Student: Let's work through a nanobody design against a DUF937 domain-containing protein from Hyphomicrobiales, whose sequence is: MGILDGLLGNVLSALKGQGSSPEALGETLNKALANTQFGSLDGVLSQLQSSGLGTQVASWLGQGDNLPISADELRSALGNEQLQKLGTQLGIPMDQVGELLAKVLPPTVDKLSPDGMLKPPIGPTPG
The starting binder is: EVQLVESGGGLVQAGGSLRLSCVASGITLRNGAQAWYRQPPGNERDWVATIRRTMTFYADSVKGRFTVSRDNAKNTLYLQMNSLEPEDTATYYCWDKAFDIWGQGTLVTVSS

Co-folded model of the target and the binder:
């Protein structure tokens, strides 16, 4: 059985808190990515940077709003072979993996803790 | 208590170099995401560089001139700034993503 079933239904369930915290989703994606050449979420981020999308990735790791990424940009950067492997691990068709990642990567990366554990935000007041 | 303290700022002539340090207390920087931001006088804070684990990211305006790094044994984040230009004049802040905390900043002034 796939780690995620269906595109929107499983994403919404994961986001709504049934083991669906950003850390849990990040762990799920990391496990699925382990059998791709990327190896992990960090491997995906490195590939996106190498493909000219580093500004988007940096926005997800930084303070403030996340820049979007499109499914086409993800397909172009990650390649169909690896998206097929990821789709197999997630239990979704390859042609939907780009759309899934476009929706979940920015918030998932934005919320990851250093060790994969989400900590509640400490107030929003720099300075 | 959790604290980030920047140092290493100062006055430097255009073309010069500085290395900024950000020492963390109360948190461990290892494997996390940290960033340098800068606030030019009278302007909003701008992103400069980010490190997560071993990956580094840079704003276009500093690529090739600045290098972010981290010494995990010293729990210290660095920003090596080379080929400085007057537009690099700003207060530089370090930021830790996991705790969403900022240092107090260190002023860098680049003169012509």
I'm numbering residues straight along each chain, so the binder's numbers won't match the usual antibody schemes. Where does this binder sit?

Tutor: On a mostly helical face of the target. One caution covers everything I say: the structures and the binding outcomes alike are computed, and nothing here has been measured. In the starting model, CDR2 does much of the work. Binder R52 and R53 both form salt bridges with target D42, and R52 also lies against L61. M55 covers D42, L45 and S46, while F57 reaches Q49, G54, V57, A58 and L61. From CDR3, K97 pairs with the acid D110 and its side chain hydrogen-bonds to the backbone of W60 and D110. W95 rests on G62 and Q63, and F99 meets I122.

Student: First round: W95R, in CDR3. I need a binder at least as good as the template. Does this variant clear that bar?

Tutor: No, it is predicted to fall far short, so the template stays as it is. W95 lays its broad aromatic ring over target G62 and Q63. With R95, the model finds no placement it can trust, so there are no new contacts to read. A likely reason is that a charged, flexible chain is a poor substitute for a flat aromatic surface here.

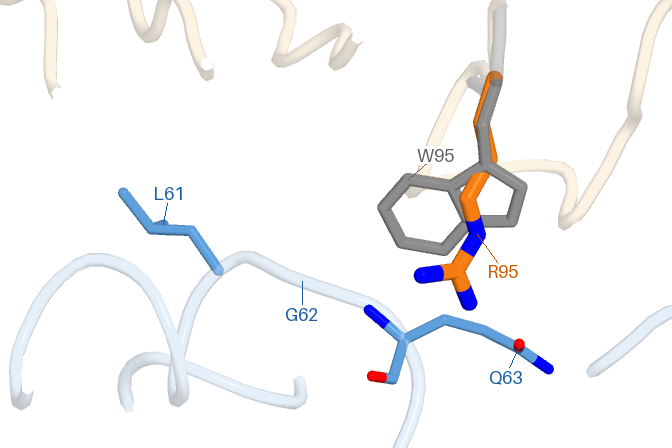
W95R laid onto the earlier design's pose, with the old side chain gray, the new one orange and target residues L61, G62 and Q63 blue. In every panel, a dashed line is a polar contact in that particular model; only those that persist from model to model count as bonds in the text.

Student: Next, four substitutions together: F57W in CDR2, with K97L, F99V and D100S in CDR3. Do they leave binding intact?

Tutor: No, the prediction is a large loss, and none of the four is kept. Before the change, F57 covers a patch from Q49 to L61, K97 holds D110, F99 touches I122 and D100 only grazes Q63. The modelled variant has no dependable pose. Swapping K97 for an uncharged leucine gives up the pairing with D110, which may contribute, but this round can't separate the four effects.

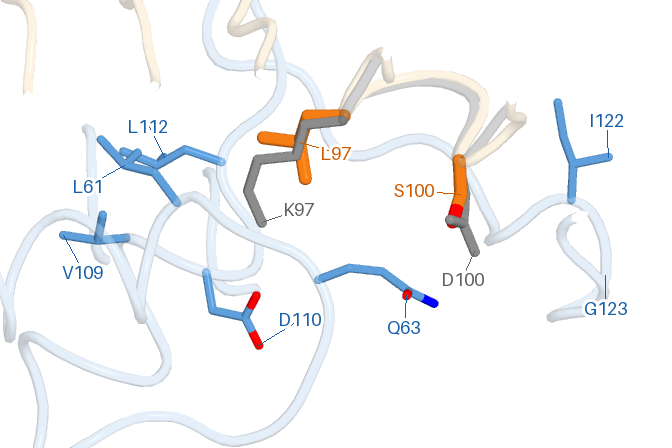
K97L and D100S laid onto the earlier design's pose, near target residues L61, Q63, V109, D110, L112, I122 and G123.

Student: Now N31Y, in CDR1. In which direction does it shift predicted affinity for the target?

Tutor: Downward; affinity likely drops, by a plain margin rather than a huge one. The template keeps N31. That asparagine has only a light touch on target P114 and D115, so little is visibly lost. The variant's pose is too uncertain to show what the tyrosine does instead, and the contacts don't explain the result.

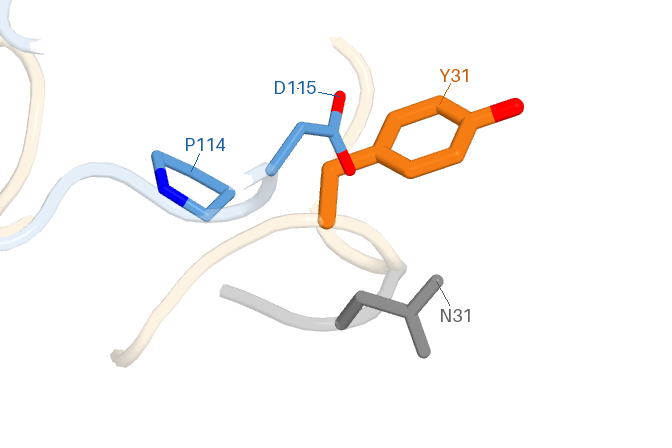
N31Y laid onto the earlier design's pose, beside target residues P114 and D115.

Student: Then R52W, in CDR2. Does this variant at least match the template?

Tutor: Yes, and it is predicted to surpass it by a wide margin, so W52 joins the template. R52 had a salt bridge with D42 and contact with L61. W52 gives up that salt bridge and spreads over L45, L61, V109, L112 and S113. The whole pose shifts too: the backbones of G26 and T28 now hydrogen-bond to the backbones of K119 and M117, and N31 rests on D115. M55 loses S46 and F57 loses G54. The likely gain is that a large aromatic suits this largely nonpolar patch better than a charge does, and R53 still pairs with D42.

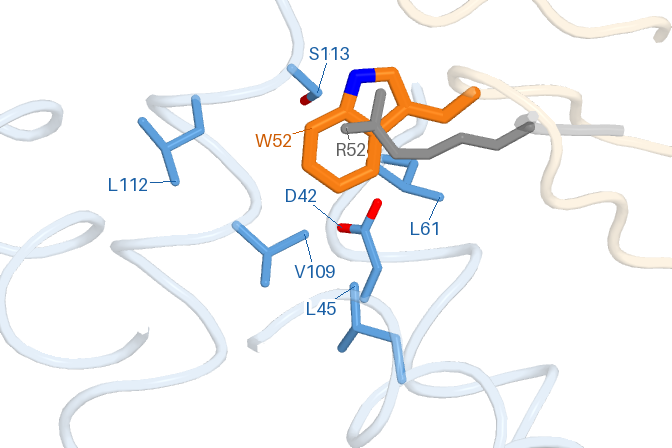
R52W, with target residues D42, L45, L61, V109, L112 and S113.

Student: With W52 in place, try F99Y in CDR3. Does it leave binding intact?

Tutor: No, it is predicted to impair binding, and F99 stays. In the shifted pose, F99 lies against target G116, M117 and L118. Y99 merely brushes P120. The CDR1 contacts that came with W52 also disappear: the G26 and T28 backbone hydrogen bonds and N31's contact with D115. The added hydroxyl makes the ring more polar, which may suit this spot less well in this template.

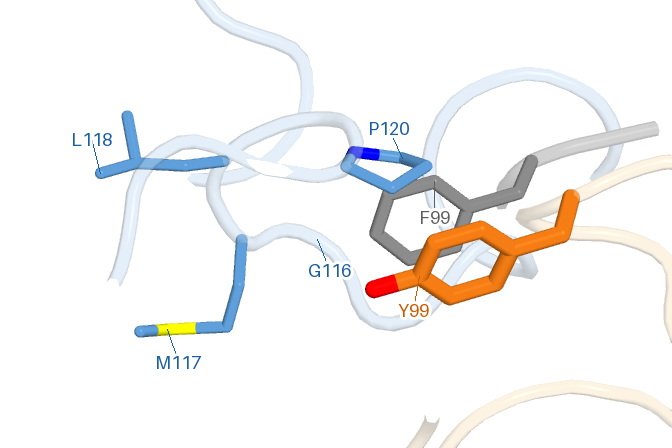
F99Y, with target residues G116, M117, L118 and P120.

Student: Next, M55L, in CDR2. Which way does predicted affinity move?

Tutor: Upward; affinity likely rises, by a clear but not dramatic step. L55 enters the template. M55 touches D42 and L45, and L55 touches both and regains S46. Both side chains are nonpolar and similar in size, so the modest extra contact is the most I would point to.

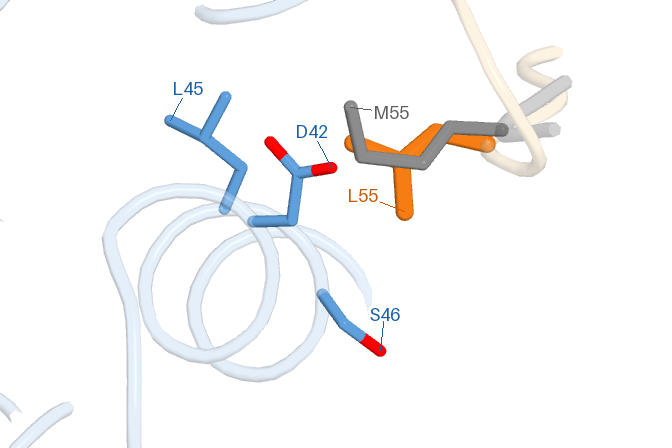
M55L, with target residues D42, L45 and S46.

Student: Another group: A33N in CDR1, with T50F, R53Y and T56K in CDR2. Is the result at least as good as the template?

Tutor: No, it is predicted to be far worse, and all four are dropped. A33 sits against L61 and S113 and shares a backbone-to-backbone hydrogen bond with S113. T50 touches L61, R53 pairs with D42, and the backbone of T56 hydrogen-bonds to Q49. None of this can be traced in the variant, because its modelled pose isn't reliable. Losing R53's positive charge opposite D42 is one plausible cost, but the blame can't be divided among the four.

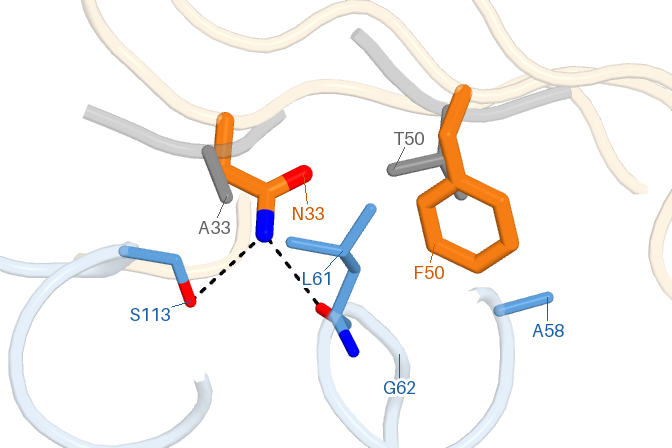
A33N and T50F, with target residues A58, L61, G62 and S113.

Student: Now N31Y and Q34H in CDR1, together with F99Y and D100K in CDR3. Do these four leave binding intact?

Tutor: Yes, and they are predicted to improve it, so all four are carried forward. N31 had rested on D115; Y31 rests on G116. Neither Q34 nor H34 holds a lasting contact. F99 gives up G116, with Y99 finding nothing steady in its place, and D100's faint touch on Q63 goes when it becomes K100. Elsewhere, W47 reaches T55 and the side chain of W52 hydrogen-bonds to the backbone of D115, while T28 loses its bond to M117.

Student: But N31Y and F99Y each looked worse alone.

Tutor: They did, though in earlier templates. The effect seems to depend on context, and this round doesn't show which of the four helps.

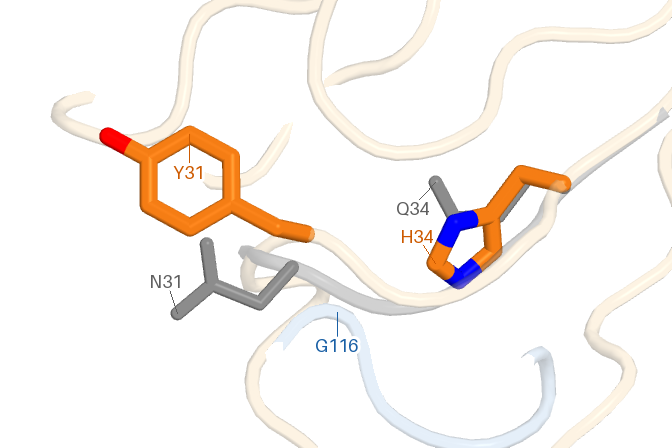
N31Y and Q34H, with the old binder laid onto the new pose, near target residue G116.

Student: Back to CDR2, with W52T. Which way does predicted affinity go?

Tutor: Downward, and steeply; W52 stays. In the template, W52 covers L45, L61, L112 and S113 and bonds to the backbone of D115. T52 makes only slight contact with L61. The pose moves, costing A33's backbone bond to S113, W47's contact with T55 and R53's salt bridge with D42, although L55 picks up S46. Threonine is probably too small to fill the tryptophan's place.

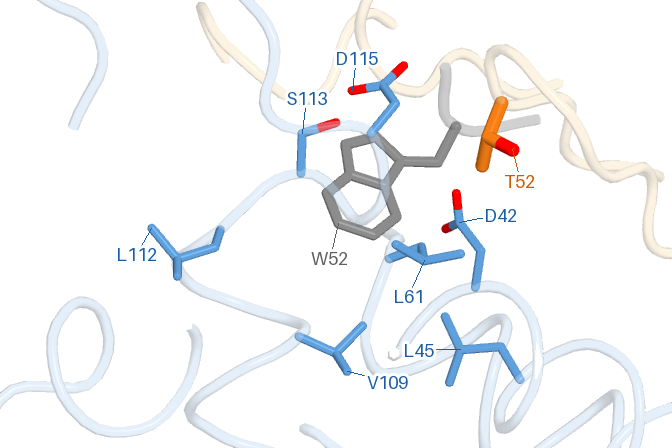
W52T, with target residues D42, L45, L61, V109, L112, S113 and D115.

Student: T50D, also in CDR2. Does this variant match the template or better?

Tutor: No, it is predicted to fall plainly short, and T50 remains. T50 rests on L61, and D50 rests on both L61 and A58. K97 even gains a hydrogen bond to the backbone of L61, while W47 loses T55. The contact list alone wouldn't predict a decline, but a negative charge beside nonpolar L61 and A58 is a likely penalty.

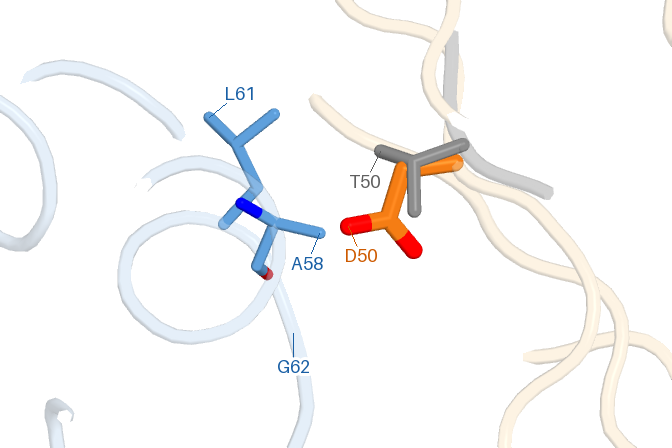
T50D, with target residues A58, L61 and G62.

Student: Take R30A, in CDR1. Does it leave binding intact?

Tutor: Yes, it is essentially untouched in the prediction. As it brings no gain, the template keeps R30. That arginine has no lasting contact with the target, and A30 just skims G116. With so little at stake in the interface, removing the long charged chain probably costs little.

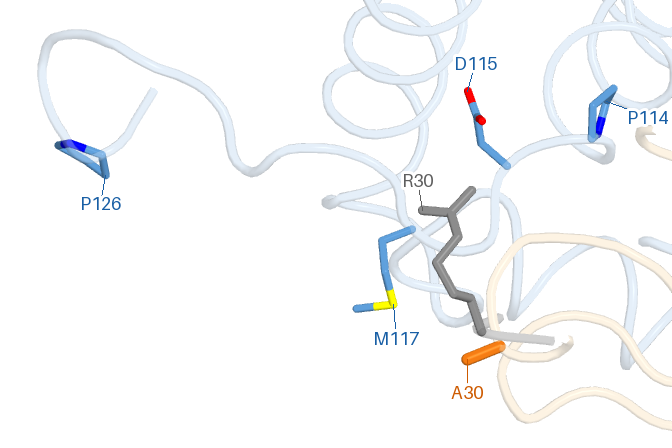
R30A, with target residues P114, D115, M117 and P126.

Student: A group of four: R30K and G32N in CDR1, R53W and Y58R in CDR2. What direction for predicted affinity?

Tutor: Downward, by a large amount, and none is adopted. R30 has no steady contact, and G32 lightly touches the stretch from S113 to G116. R53 does far more: it pairs with D42, hydrogen-bonds to the backbone of G116 and lies against G116 and L118. The backbone of Y58 hydrogen-bonds to Q49. The model can't place the variant with confidence. Tryptophan can't replace R53's charge, a possible factor, but the substitutions aren't separated.

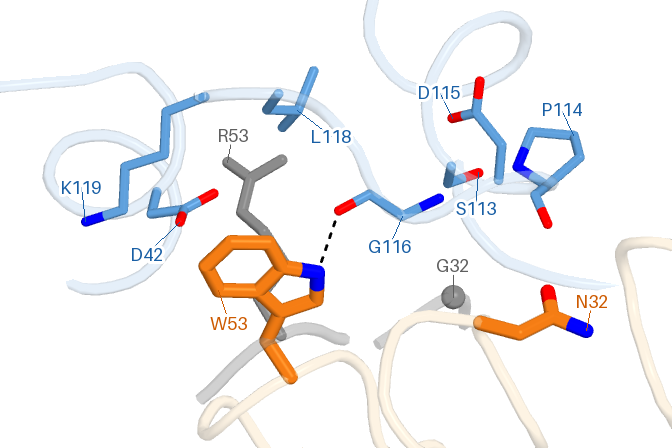
R53W and G32N, with target residues D42, S113, P114, D115, G116, L118 and K119.

Student: G32P on its own, then, in CDR1. Does it hold up against the template?

Tutor: No, it is predicted to be far worse, so G32 stays. P32 actually rests more firmly on S113 than glycine did. The losses are at its neighbors: A33 no longer shares its backbone bond with S113, and W52 loses both its contact with S113 and its bond to the backbone of D115, gaining only D42. The bulkier residue probably disturbs a tight spot.

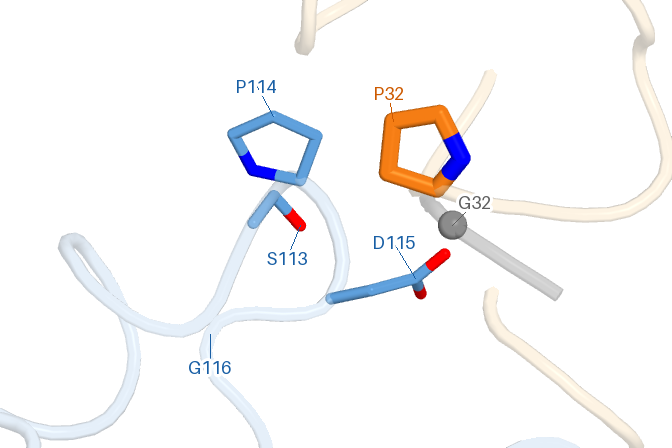
G32P, with target residues S113, P114, D115 and G116.

Student: W52Q in CDR2. Does that leave binding intact?

Tutor: No, the predicted loss is large, and W52 stays. Q52 keeps L61 and meets P114, but loses L45, L112, S113 and the bond to D115. The pose shifts, with Y31 moving onto M117, P120 and P121. Those new contacts don't rescue the prediction, while A33's bond to S113, W47's contact with T55 and K97's bond to S113 are gone. Glutamine is longer than threonine but polar, and it likely covers this patch poorly without an aromatic ring.

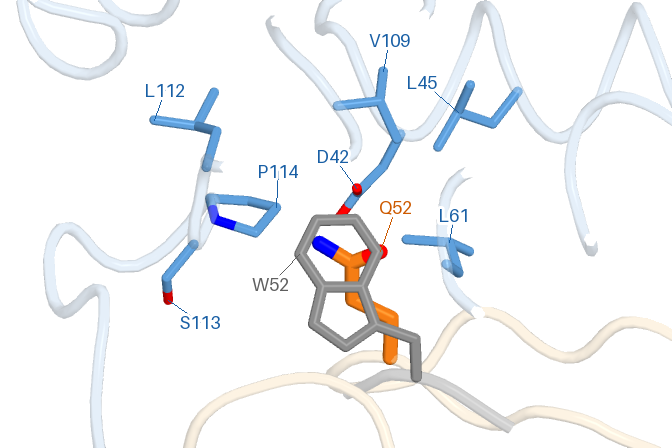
W52Q, with target residues D42, L45, L61, V109, L112, S113 and P114.

Student: Four more: R53K, L55T and F57S in CDR2, plus Y99E in CDR3. Which way does predicted affinity shift?

Tutor: Downward, and far; the template is unchanged. R53 holds D42 and G116, L55 covers D42 and L45, and F57 covers Q49, V57 and L61. Y99 has no steady contact. The variant yields no convincing pose. L55T and F57S both replace larger nonpolar side chains with small polar ones, which plausibly hurts, though their shares can't be measured here.

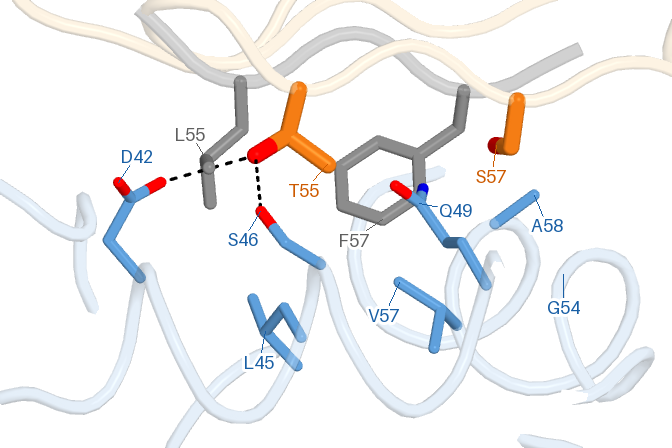
F57S and L55T, with target residues D42, L45, S46, Q49, G54, V57 and A58.

Student: Y31R, in CDR1. Is it at least as good as the template?

Tutor: Yes, it is predicted to match it, without a gain that would displace Y31. Y31 rests on G116, whereas R31 turns to D115 and forms a salt bridge there. W52 loses its hydrogen bond to the backbone of D115. The new charge pairing may roughly offset what is lost.

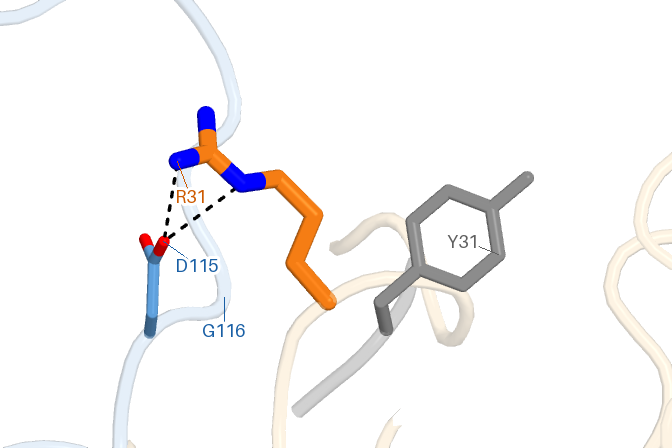
Y31R, with target residues D115 and G116.

Student: T56R, in CDR2. Does it leave binding intact?

Tutor: Yes, the prediction is about level, and T56 is retained. The contact here is a hydrogen bond from the binder's own backbone to Q49, and it is the same with R56. As the side chain takes no visible part, its identity probably matters little.

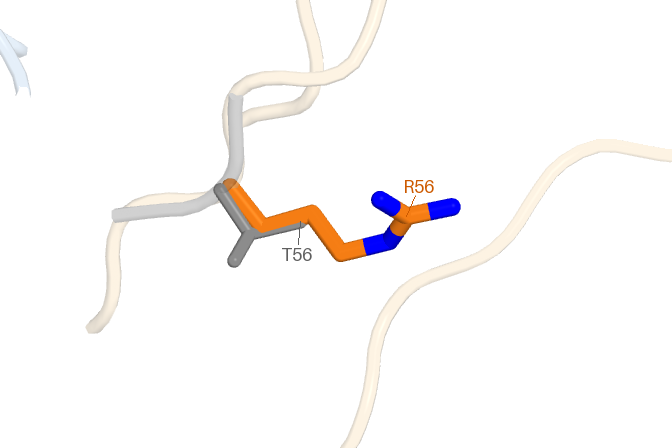
T56R, where no target residue is close enough to be drawn.

Student: And R30K and Y31V in CDR1, R53S in CDR2 and K97Q in CDR3, all together. Which direction?

Tutor: Downward, with a large predicted drop, so the template stands. R30 has no steady contact and Y31 rests on G116. R53 holds D42 and G116, while K97 pairs with D110, bonds to S113 and to the backbone of W60 and D110, and touches L61 and P114. No trustworthy pose emerges for the variant. Two positive charges that face target acids are removed at once, a likely cost, but not one that can be assigned to either.

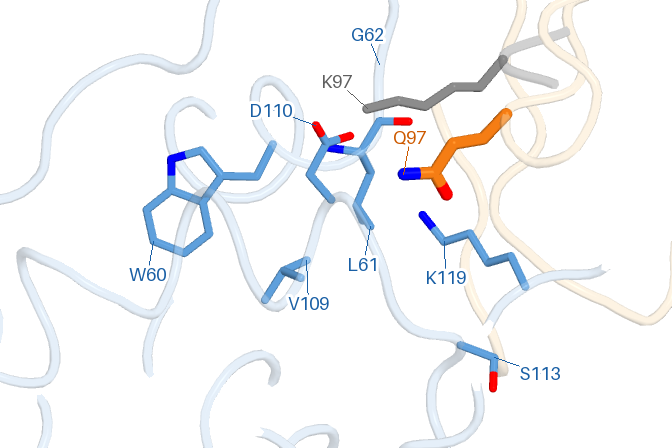
K97Q, with target residues W60, L61, G62, V109, D110, S113 and K119.

Student: Which design is the overall best, then?

Tutor: The one carrying N31Y, Q34H, R52W, M55L, F99Y and D100K, predicted to be far better than the start: EVQLVESGGGLVQAGGSLRLSCVASGITLRYGAHAWYRQPPGNERDWVATIWRTLTFYADSVKGRFTVSRDNAKNTLYLQMNSLEPEDTATYYCWDKAYKIWGQGTLVTVSS

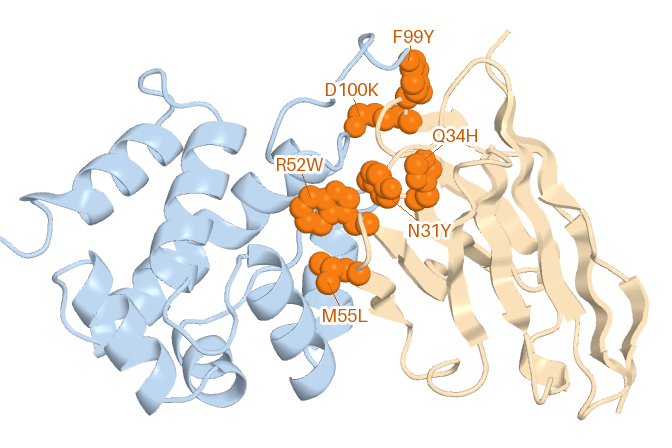
The whole final complex, target pale blue and binder pale orange, with the side chains that differ from the start as orange spheres.

Student: So what does this target want from a binder?

Tutor: The predictions favor a large aromatic at position 52, over L45, L61, L112 and S113. Tryptophan there outranks arginine, threonine and glutamine, each compared singly. Beside it, position 55 favors a nonpolar side chain, with leucine ahead of methionine. W95 also looks important, since arginine alone costs a great deal.

Student: And the charges?

Tutor: Keep positive ones facing the target's acids: R53 toward D42 and K97 toward D110. The doubt is that both were only ever replaced in groups, as was F57, whose nonpolar contacts also look worth keeping. Avoid an acid at position 50, next to L61, and avoid proline at position 32.

Student: Where is there freedom?

Tutor: R30A and T56R each leave the prediction about level, as does arginine in place of tyrosine at 31. Tyrosine at 31 and at 99 depends on context: each looks worse alone in an earlier template, yet both belong to a group that improves the prediction. Q34H and D100K come from that same group, so their separate value remains unknown.